# Shaping a minibinder for acylglycerol kinase

The binder covers a mostly helical surface on the DAGKc domain of human mitochondrial acylglycerol kinase, where hydrophobic side chains lie among charged and polar ones.

Target sequence: AQVKKATVFLNPAACKGKARTLFEKNAAPILHLSGMDVTIVKTDYEGQAKKLLELMENTDVIIVAGGDGTLQEVVTGVLRRTDEATFSKIPIGFIPLGETSSLSHTLFAESGNKVQHITDATLAIVKGETVPLDVLQIKGEK

Starting binder, 64 residues: QRWRFVFDPDGAFEPEFADDGTVRFTFKRARGDEEADARRLVAALRAAGIPVERDGRLVVARRR

Structure prediction before any mutation:
């Protein structure tokens, strides 16, 4: 049987340092239950996710756990790869762990409680409900 | 302390990982209608193909 490999880029500093706990309590159990082989990469500084995405080896699913800035870094890193045409076909899922900085960016956080949004996003990823890269670029430009 | 505004340590559920890959979710009554929250989690997990059973505020799911 083929076990899907998921690589999670977690910004533990997001949400004033609460992102790690939010992820571990609310997302990690669901990812575990999915049966995927999950690798968690915790970023240490701004720009690191971008560099890691430029250089990383193959994976079946990319999961971004953080805020809009982390997501933008991941998208930029993919676009900078020499094999971008192939690598950009990898599905990208987003688990919103960031704090809101504008009304347009708070839609995920203010329509319900944050825990519910995190679990819903994680379940969508497990079900294979991911977004194309160009959709993520449009939202990031806002 | 600061994370209390959004994330409650007692949250909607408390996950416990078992050695056999099972996860037990216990829902807290202090968050209102725990039965609705538990039913919602069960439905979502089943829709994702994850074997799950519920006994009141306890939800037990098995790794796919």
């Amino acid at each position: 049987a083929q076990v899907k490999k998921a690589t999670v880029f977690l910004n533990p500093a997001a949400c004033k340092g609460k992102a790690r706990t939010l992820f571990e309590k609310n997302a990690a159990p669901i990812l575990h239950l999915s049966g995927m082989d999950v690798t968690i990469v915790k970023t240490d500084y701004e720009g690191q996710a971008k560099k890691l995405l430029e250089l990383m080896e193959n994976t079946d699913v990319i999961i971004v756990a953080g805020g809009d800035g982390t997501l933008q870094e991941v998208v930029t890193g993919v676009l900078r790869r020499t094999d971008e045409a192939t690598f950009s076909k990898i599905p990208i899922g987003f688990i919103p762990l960031g704090e809101t900085s504008s009304l347009s960016h708070t839609l995920f956080a203010e329509s319900g409680n944050k825990v519910q949004h995190i679990t819903d996003a994680t379940l969508a990823i497990v079900k294979g409900e991911t977004v194309p890269l160009d959709v993520l670029q449009i939202k990031g430009e806002k | 302390q600061r994370w209390r505004f959004v994330f409650d340590p007692d949250g909607a559920f408390e996950p416990e990982f078992a050695d056999d890959g099972t996860v037990r979710f216990t829902f807290k009554r202090a968050r209102g209608d725990e039965e609705a929250d538990a039913r919602r989690l069960v439905a979502a997990l089943r829709a994702a193909g994850i074997p799950v059973e519920r006994d009141g505020r306890l939800v037990v799911a098995r790794r796919r």

All structures and binding outcomes here are computed estimates, not measurements. Each variant is made from the best design so far, called the reference, and compared with it. Residues belong to the binder unless marked as the target's.

## F17P + F25V + R54Q

What happens when two strand phenylalanines shrink and an arginine becomes glutamine?

Result: F17P + F25V + R54Q is a poorer predicted binder, with no reliable placement. In the reference, F17 rests on target P29 and H32, and F25 on target P29 and L33, while R54 has no steady partner. Lost packing or a strand disturbed by proline could be responsible.

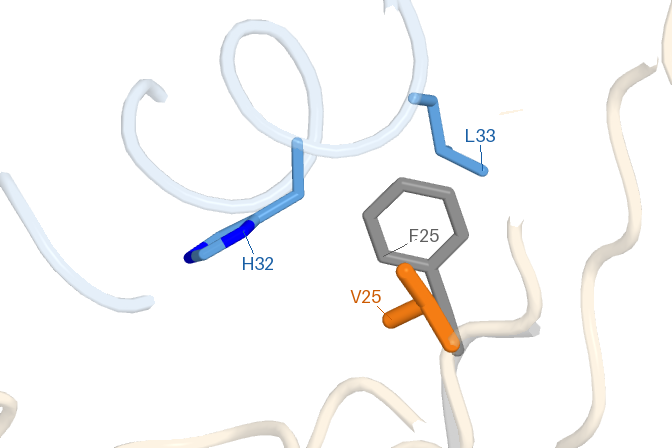
F25V near target H32 and L33, with the old binder overlaid on the new pose, the old side chain gray, the new orange and the target residues blue. Here and below, any dashes link polar atoms that lie close in one sampled model; the description keeps to bonds found in a majority of the models.

## F17Y

What does a hydroxyl do on this first-strand ring?

Result: F17Y is a better predicted binder and becomes the reference. Both rings lie against target P29 and H32, although the binder shifts. Tyrosine's polar tip may suit the histidine's surroundings, but no new hydrogen bond appears to explain the gain.

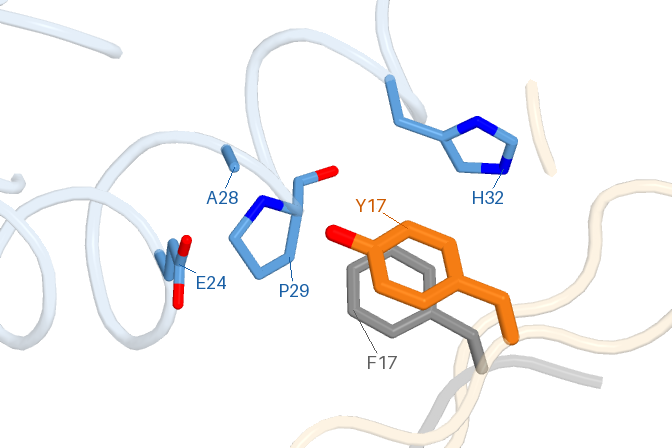
F17Y beside target E24, A28, P29 and H32.

## F13Y + F25W + L41F

How does the binder respond to larger side chains on its first two strands and its helix?

Result: F13Y + F25W + L41F makes a slightly better predicted binder, and all three changes are kept. W25 covers target P29 and L33 as F25 did. Y13 grazes target K25, where F13 grazed both K25 and N26, and F41 newly brushes target I30. The extra bulk may improve the fit, but no single change can be credited.

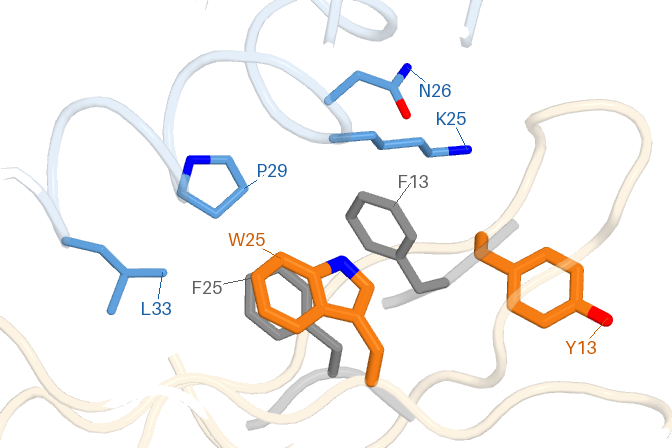
F25W and F13Y with target K25, N26, P29 and L33.

## L45Y + R62M

What if a helix leucine becomes tyrosine and a fourth-strand arginine becomes methionine?

Result: L45Y + R62M is a far poorer predicted binder and cannot be placed with confidence. L45 only skims target L123 in the reference, as R62 does target L33. Such light contacts explain little, though tyrosine might crowd the interface or the binder's own core.

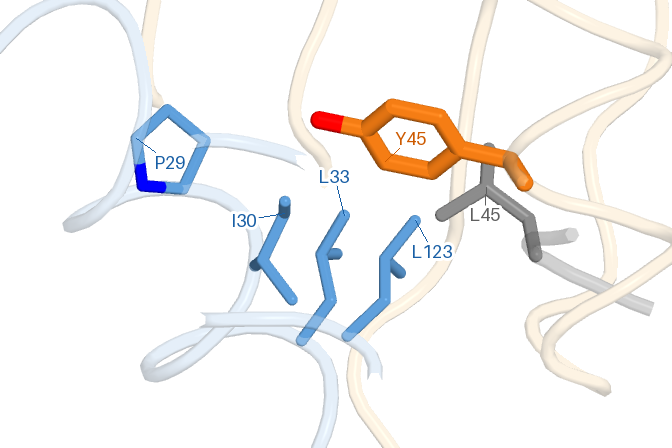
L45Y with target P29, I30, L33 and L123.

## W25F

Does returning this second-strand position to phenylalanine matter?

Result: W25F is a comparable predicted binder, so the reference keeps W25. Either ring meets target P29 and L33, suggesting that both suit this nonpolar patch. The binder also shifts, and R2 gains a salt bridge to target D37 and hydrogen bonds to target V38 and T39, without net benefit.

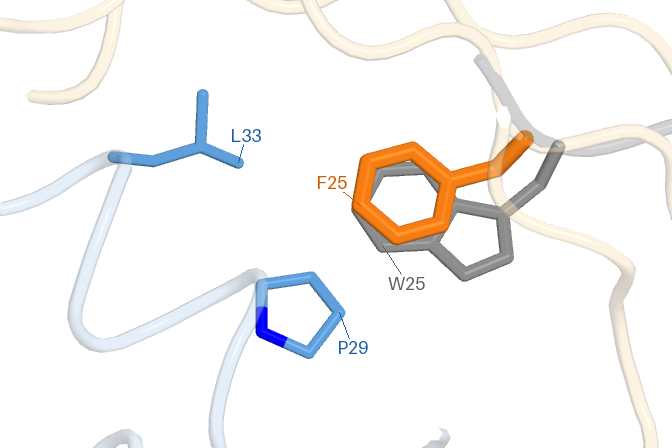
W25F against target P29 and L33.

## V23R + R40E

What follows from adding a charge on the second strand and reversing one on the helix?

Result: V23R + R40E yields a poorer predicted binder. V23 sits against target L33, whereas R23 bonds to the target backbone at H32, G35 and M36 and pairs with target D37. E40 loses R40's contact with target Q116. The binder moves, and P15 and Y17 leave target P29, so the new polar bonds may not repay the lost packing.

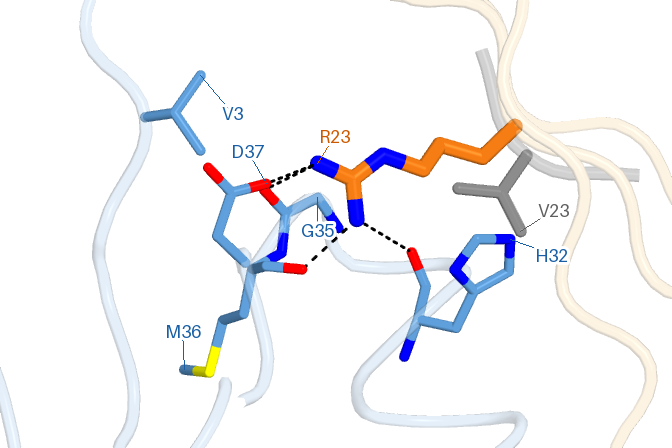
V23R near target H32, G35, M36 and D37, with the old binder overlaid on the new pose.

## R40H

How does histidine fare in place of the helix arginine?

Result: R40H leaves predicted binding about level, and R40 stays. Histidine gives up the contact with target Q116, and W25 leaves target P29. Meanwhile R2, W3 and V6 reach target Q116, V115 and N26 respectively, which may compensate.

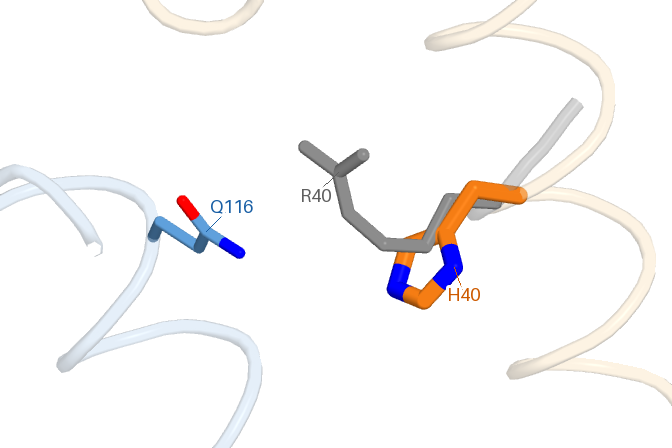
R40H near target Q116.

## P15V + G21D

What comes of replacing a first-strand proline and a loop glycine?

Result: P15V + G21D is a far better predicted binder and becomes the reference. P15 touches target P29, while V15 spans target K25 and P29. D21 trades glycine's backbone hydrogen bond to target H32 for light contact with H32 and L33. W25 leaves target P29, but target K25 gains a salt bridge from D8, plus packing and a backbone hydrogen bond from Y13.

Valine favors strands and has the backbone NH that proline lacks, so it may settle this strand against the target helix. Its effect is not separated from that of D21.

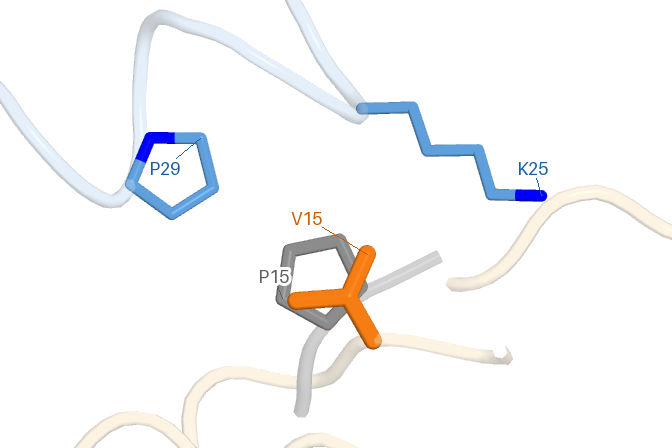
P15V with target K25 and P29.

## T22S

Does removing a methyl group from the second strand make a difference?

Result: T22S is a similar predicted binder and is not kept. Serine brushes target L33, where threonine has no steady contact. R40 gains a hydrogen bond to target Q116, while the salt bridges from D8 to target K25 and from R40 to target D120 disappear, suggesting that neither is essential.

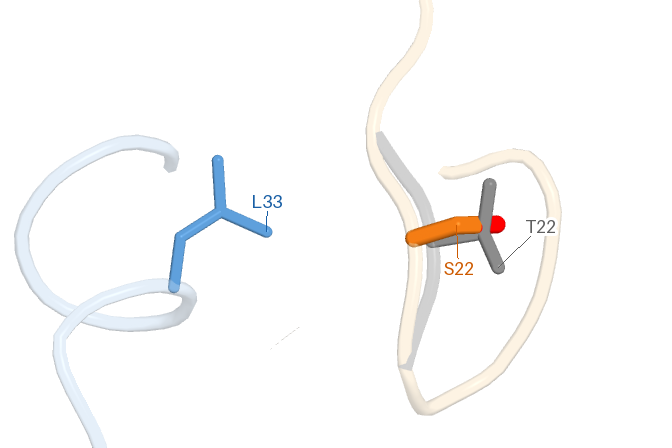
T22S beside target L33.

## F5V

What if a loop phenylalanine is trimmed to valine?

Result: With F5V, predicted binding is about the same, and F5 remains. Both side chains touch target T21, and valine also meets target K25. F7 gains contacts with target K18, L22 and K114, yet this wider coverage brings no clear advantage.

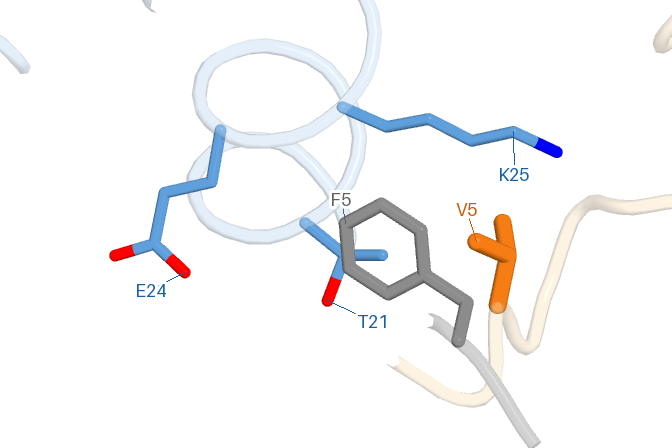
F5V with target T21, E24 and K25.

## Y13Q

How does a flexible amide compare with this first-strand tyrosine?

Result: Y13Q is a poorer predicted binder. Y13 lies against target K25 and V115, bonds through its backbone to K25 and hydrogen-bonds to target N26. Glutamine merely grazes target K25 and N26. The D8 and R40 salt bridges also go, as does F41's contact with target I30. The rigid ring probably supplies packing while positioning its polar tip.

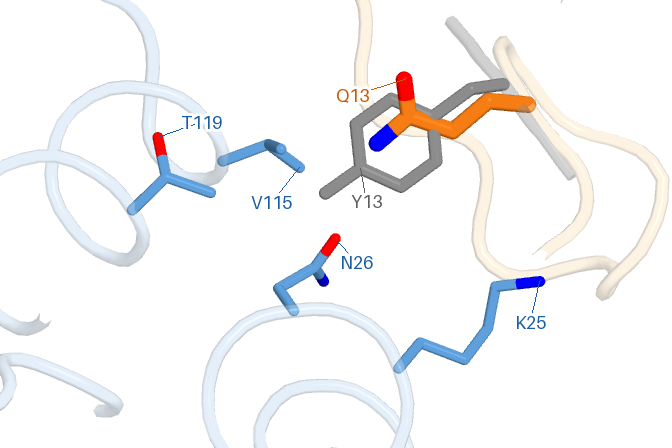
Y13Q among target K25, N26, V115 and T119.

## V15W + I50L + A61W

What do two strand tryptophans and a loop leucine do at the interface?

Result: V15W + I50L + A61W gives a far poorer predicted binder, with no dependable bound arrangement. In the reference, V15 meets target K25 and P29, while I50 and A61 both touch target L33. Tryptophan may overfill these sites, though the three changes cannot be disentangled.

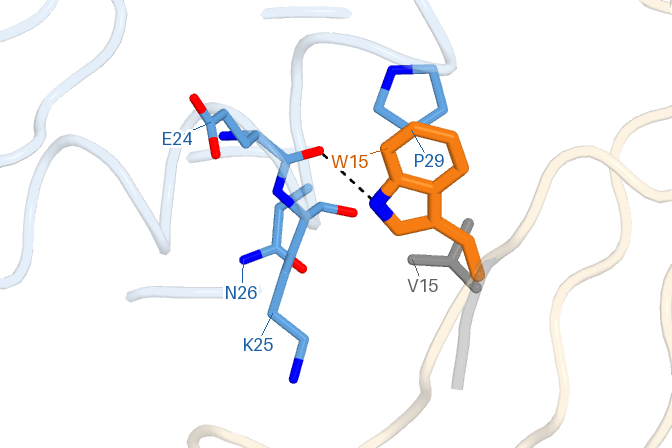
V15W near target E24, K25, N26 and P29.

## V6P

What is the effect of proline in the loop before the first strand?

Result: V6P is a better predicted binder and is carried forward. Neither residue steadily touches the target, so contacts do not explain the gain. Proline may restrict the loop's shape in a useful way.

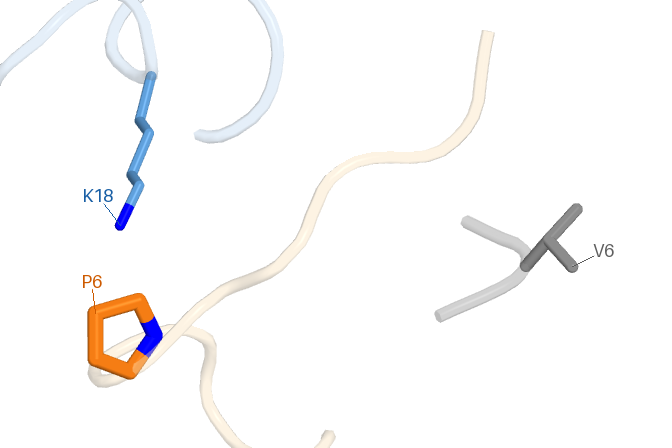
V6P near target K18, with the old binder overlaid on the new pose.

## P6Q

And if glutamine takes that loop position?

Result: P6Q is a roughly equivalent predicted binder, so P6 stays. Neither residue has a steady target partner. F5 and F7 gain contacts, while R64 loses its bond to target V126. Since flexible glutamine does about as well, stiffness alone is an unlikely reason for proline's advantage over valine.

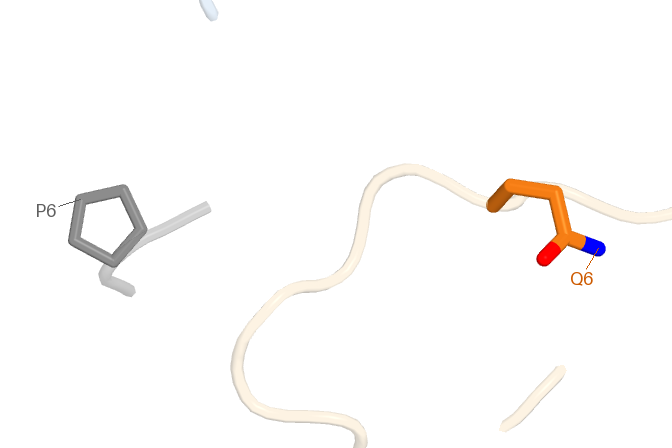
P6Q with the old binder overlaid on the new pose and no target residue close enough to draw.

## Y17F

What happens when position 17 gives up its hydroxyl in this newer reference?

Result: Y17F makes a poorer predicted binder. The ring still meets target P29 and H32. F5 and R63 gain contacts, but R64 loses its bonds to the target backbone at S34 and V126. This agrees with F17Y and suggests that the hydroxyl influences how the binder sits.

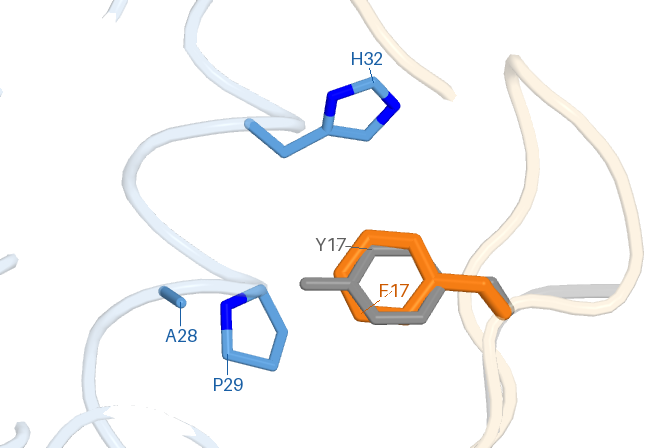
Y17F beside target A28, P29 and H32.

## F7R + Y13F

How does a loop arginine combine with removing the hydroxyl at position 13?

Result: F7R + Y13F is a poorer predicted binder. Position 7 has no steady contact either way. F13 keeps its interactions with target K25 and adds target V115, but loses the hydrogen bond to target N26. Y17 also leaves target H32, and R64 releases target V126. The missing hydroxyl is a plausible cause, although R7 may contribute.

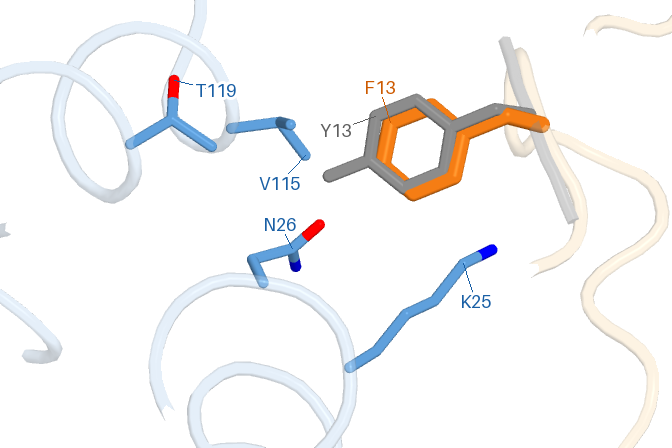
Y13F with target K25, N26, V115 and T119.

## Y17I + R40Q + R64L

What if the first strand, helix and C terminus change together?

Result: Y17I + R40Q + R64L is a far poorer predicted binder whose position is uncertain. The changes remove the ring on target P29 and H32, the charge paired with target D120, and the side chain bonded to the target backbone at S34 and V126. Given the tolerance of R40H, the other two losses seem likelier causes.

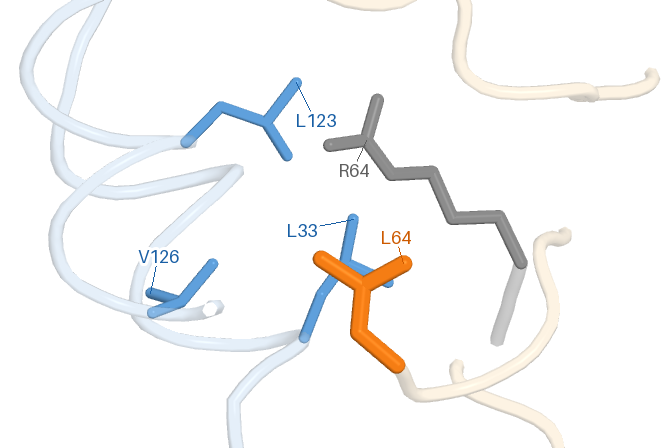
R64L near target L33, L123 and V126, with the old binder overlaid on the new pose.

## R4Y + W25I + R63T

What follows when two loop arginines and the second-strand tryptophan are replaced?

Result: R4Y + W25I + R63T produces a far poorer predicted binder, with no trustworthy model of the complex. In the reference, R4 has no steady partner, W25 rests on target L33, and R63 lies along target H32, L33 and G35 while bonding to the backbone of H32 and M36. Threonine probably lacks that reach, but losing the ring may also matter.

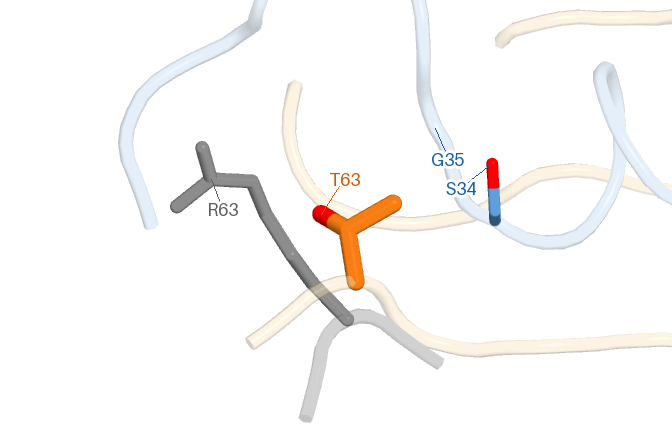
R63T near target S34 and G35, with the old binder overlaid on the new pose.

## F7S + A48L + R64T

How do two small polar loop residues work alongside a larger helix side chain?

Result: F7S + A48L + R64T is a far poorer predicted binder. Position 7 still lacks steady contact. L48 extends alanine's contact with target K127 to L123 and V126, but T64 loses all of arginine's interactions. The binder shifts, taking V15, Y17 and V23 off target P29. A lost terminal anchor or a wedging leucine could each explain this.

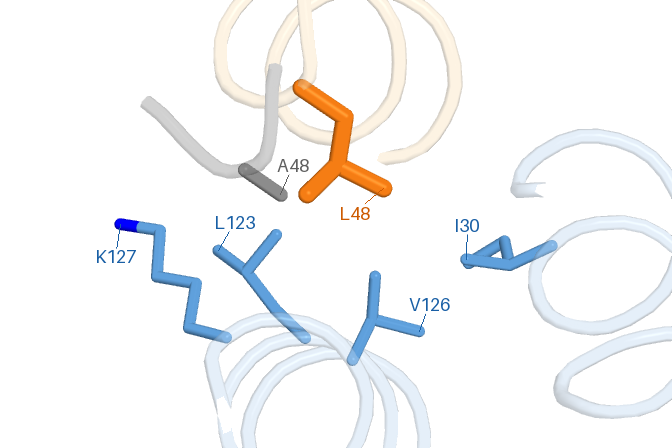
A48L with target I30, L123, V126 and K127.

## The final design

The best design carries V6P + F13Y + P15V + F17Y + G21D + F25W + L41F. It is a far better predicted binder than the start, and its interface is modelled with confidence.

Final sequence: QRWRFPFDPDGAYEVEYADDDTVRWTFKRARGDEEADARRFVAALRAAGIPVERDGRLVVARRR

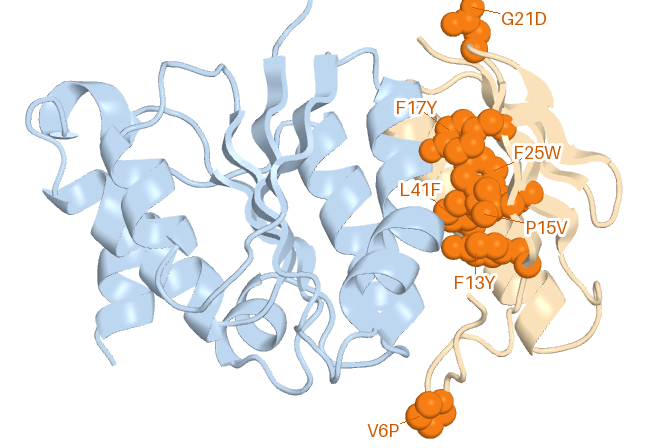
The final complex, with the target pale blue, the binder pale orange and the side chains that differ from the start as orange spheres.

## What this target wants

The predictions favor nonpolar cover over target P29 and L33, supplied by V15, Y17, V23, I50, A61 and either tryptophan or phenylalanine at 25. They prefer tyrosine at 17, beside target H32, and at 13, where it packs against target K25 and bonds to N26. The largest gain comes from V15 and D21 together.

At the C terminus, the favored designs keep R63 and R64, whose long side chains donate hydrogen bonds to the target backbone, though neither is changed alone. Positions 5, 22 and 40 tolerate the single changes tried, and position 6 accepts proline or glutamine.

The predictions disfavor combinations that remove the rings at 17 or 25, replace the terminal arginines, put arginine at 23, or add considerable bulk at 15, 45, 48 or 61. Extra contacts from the N-terminal loop are no reliable sign of better predicted binding.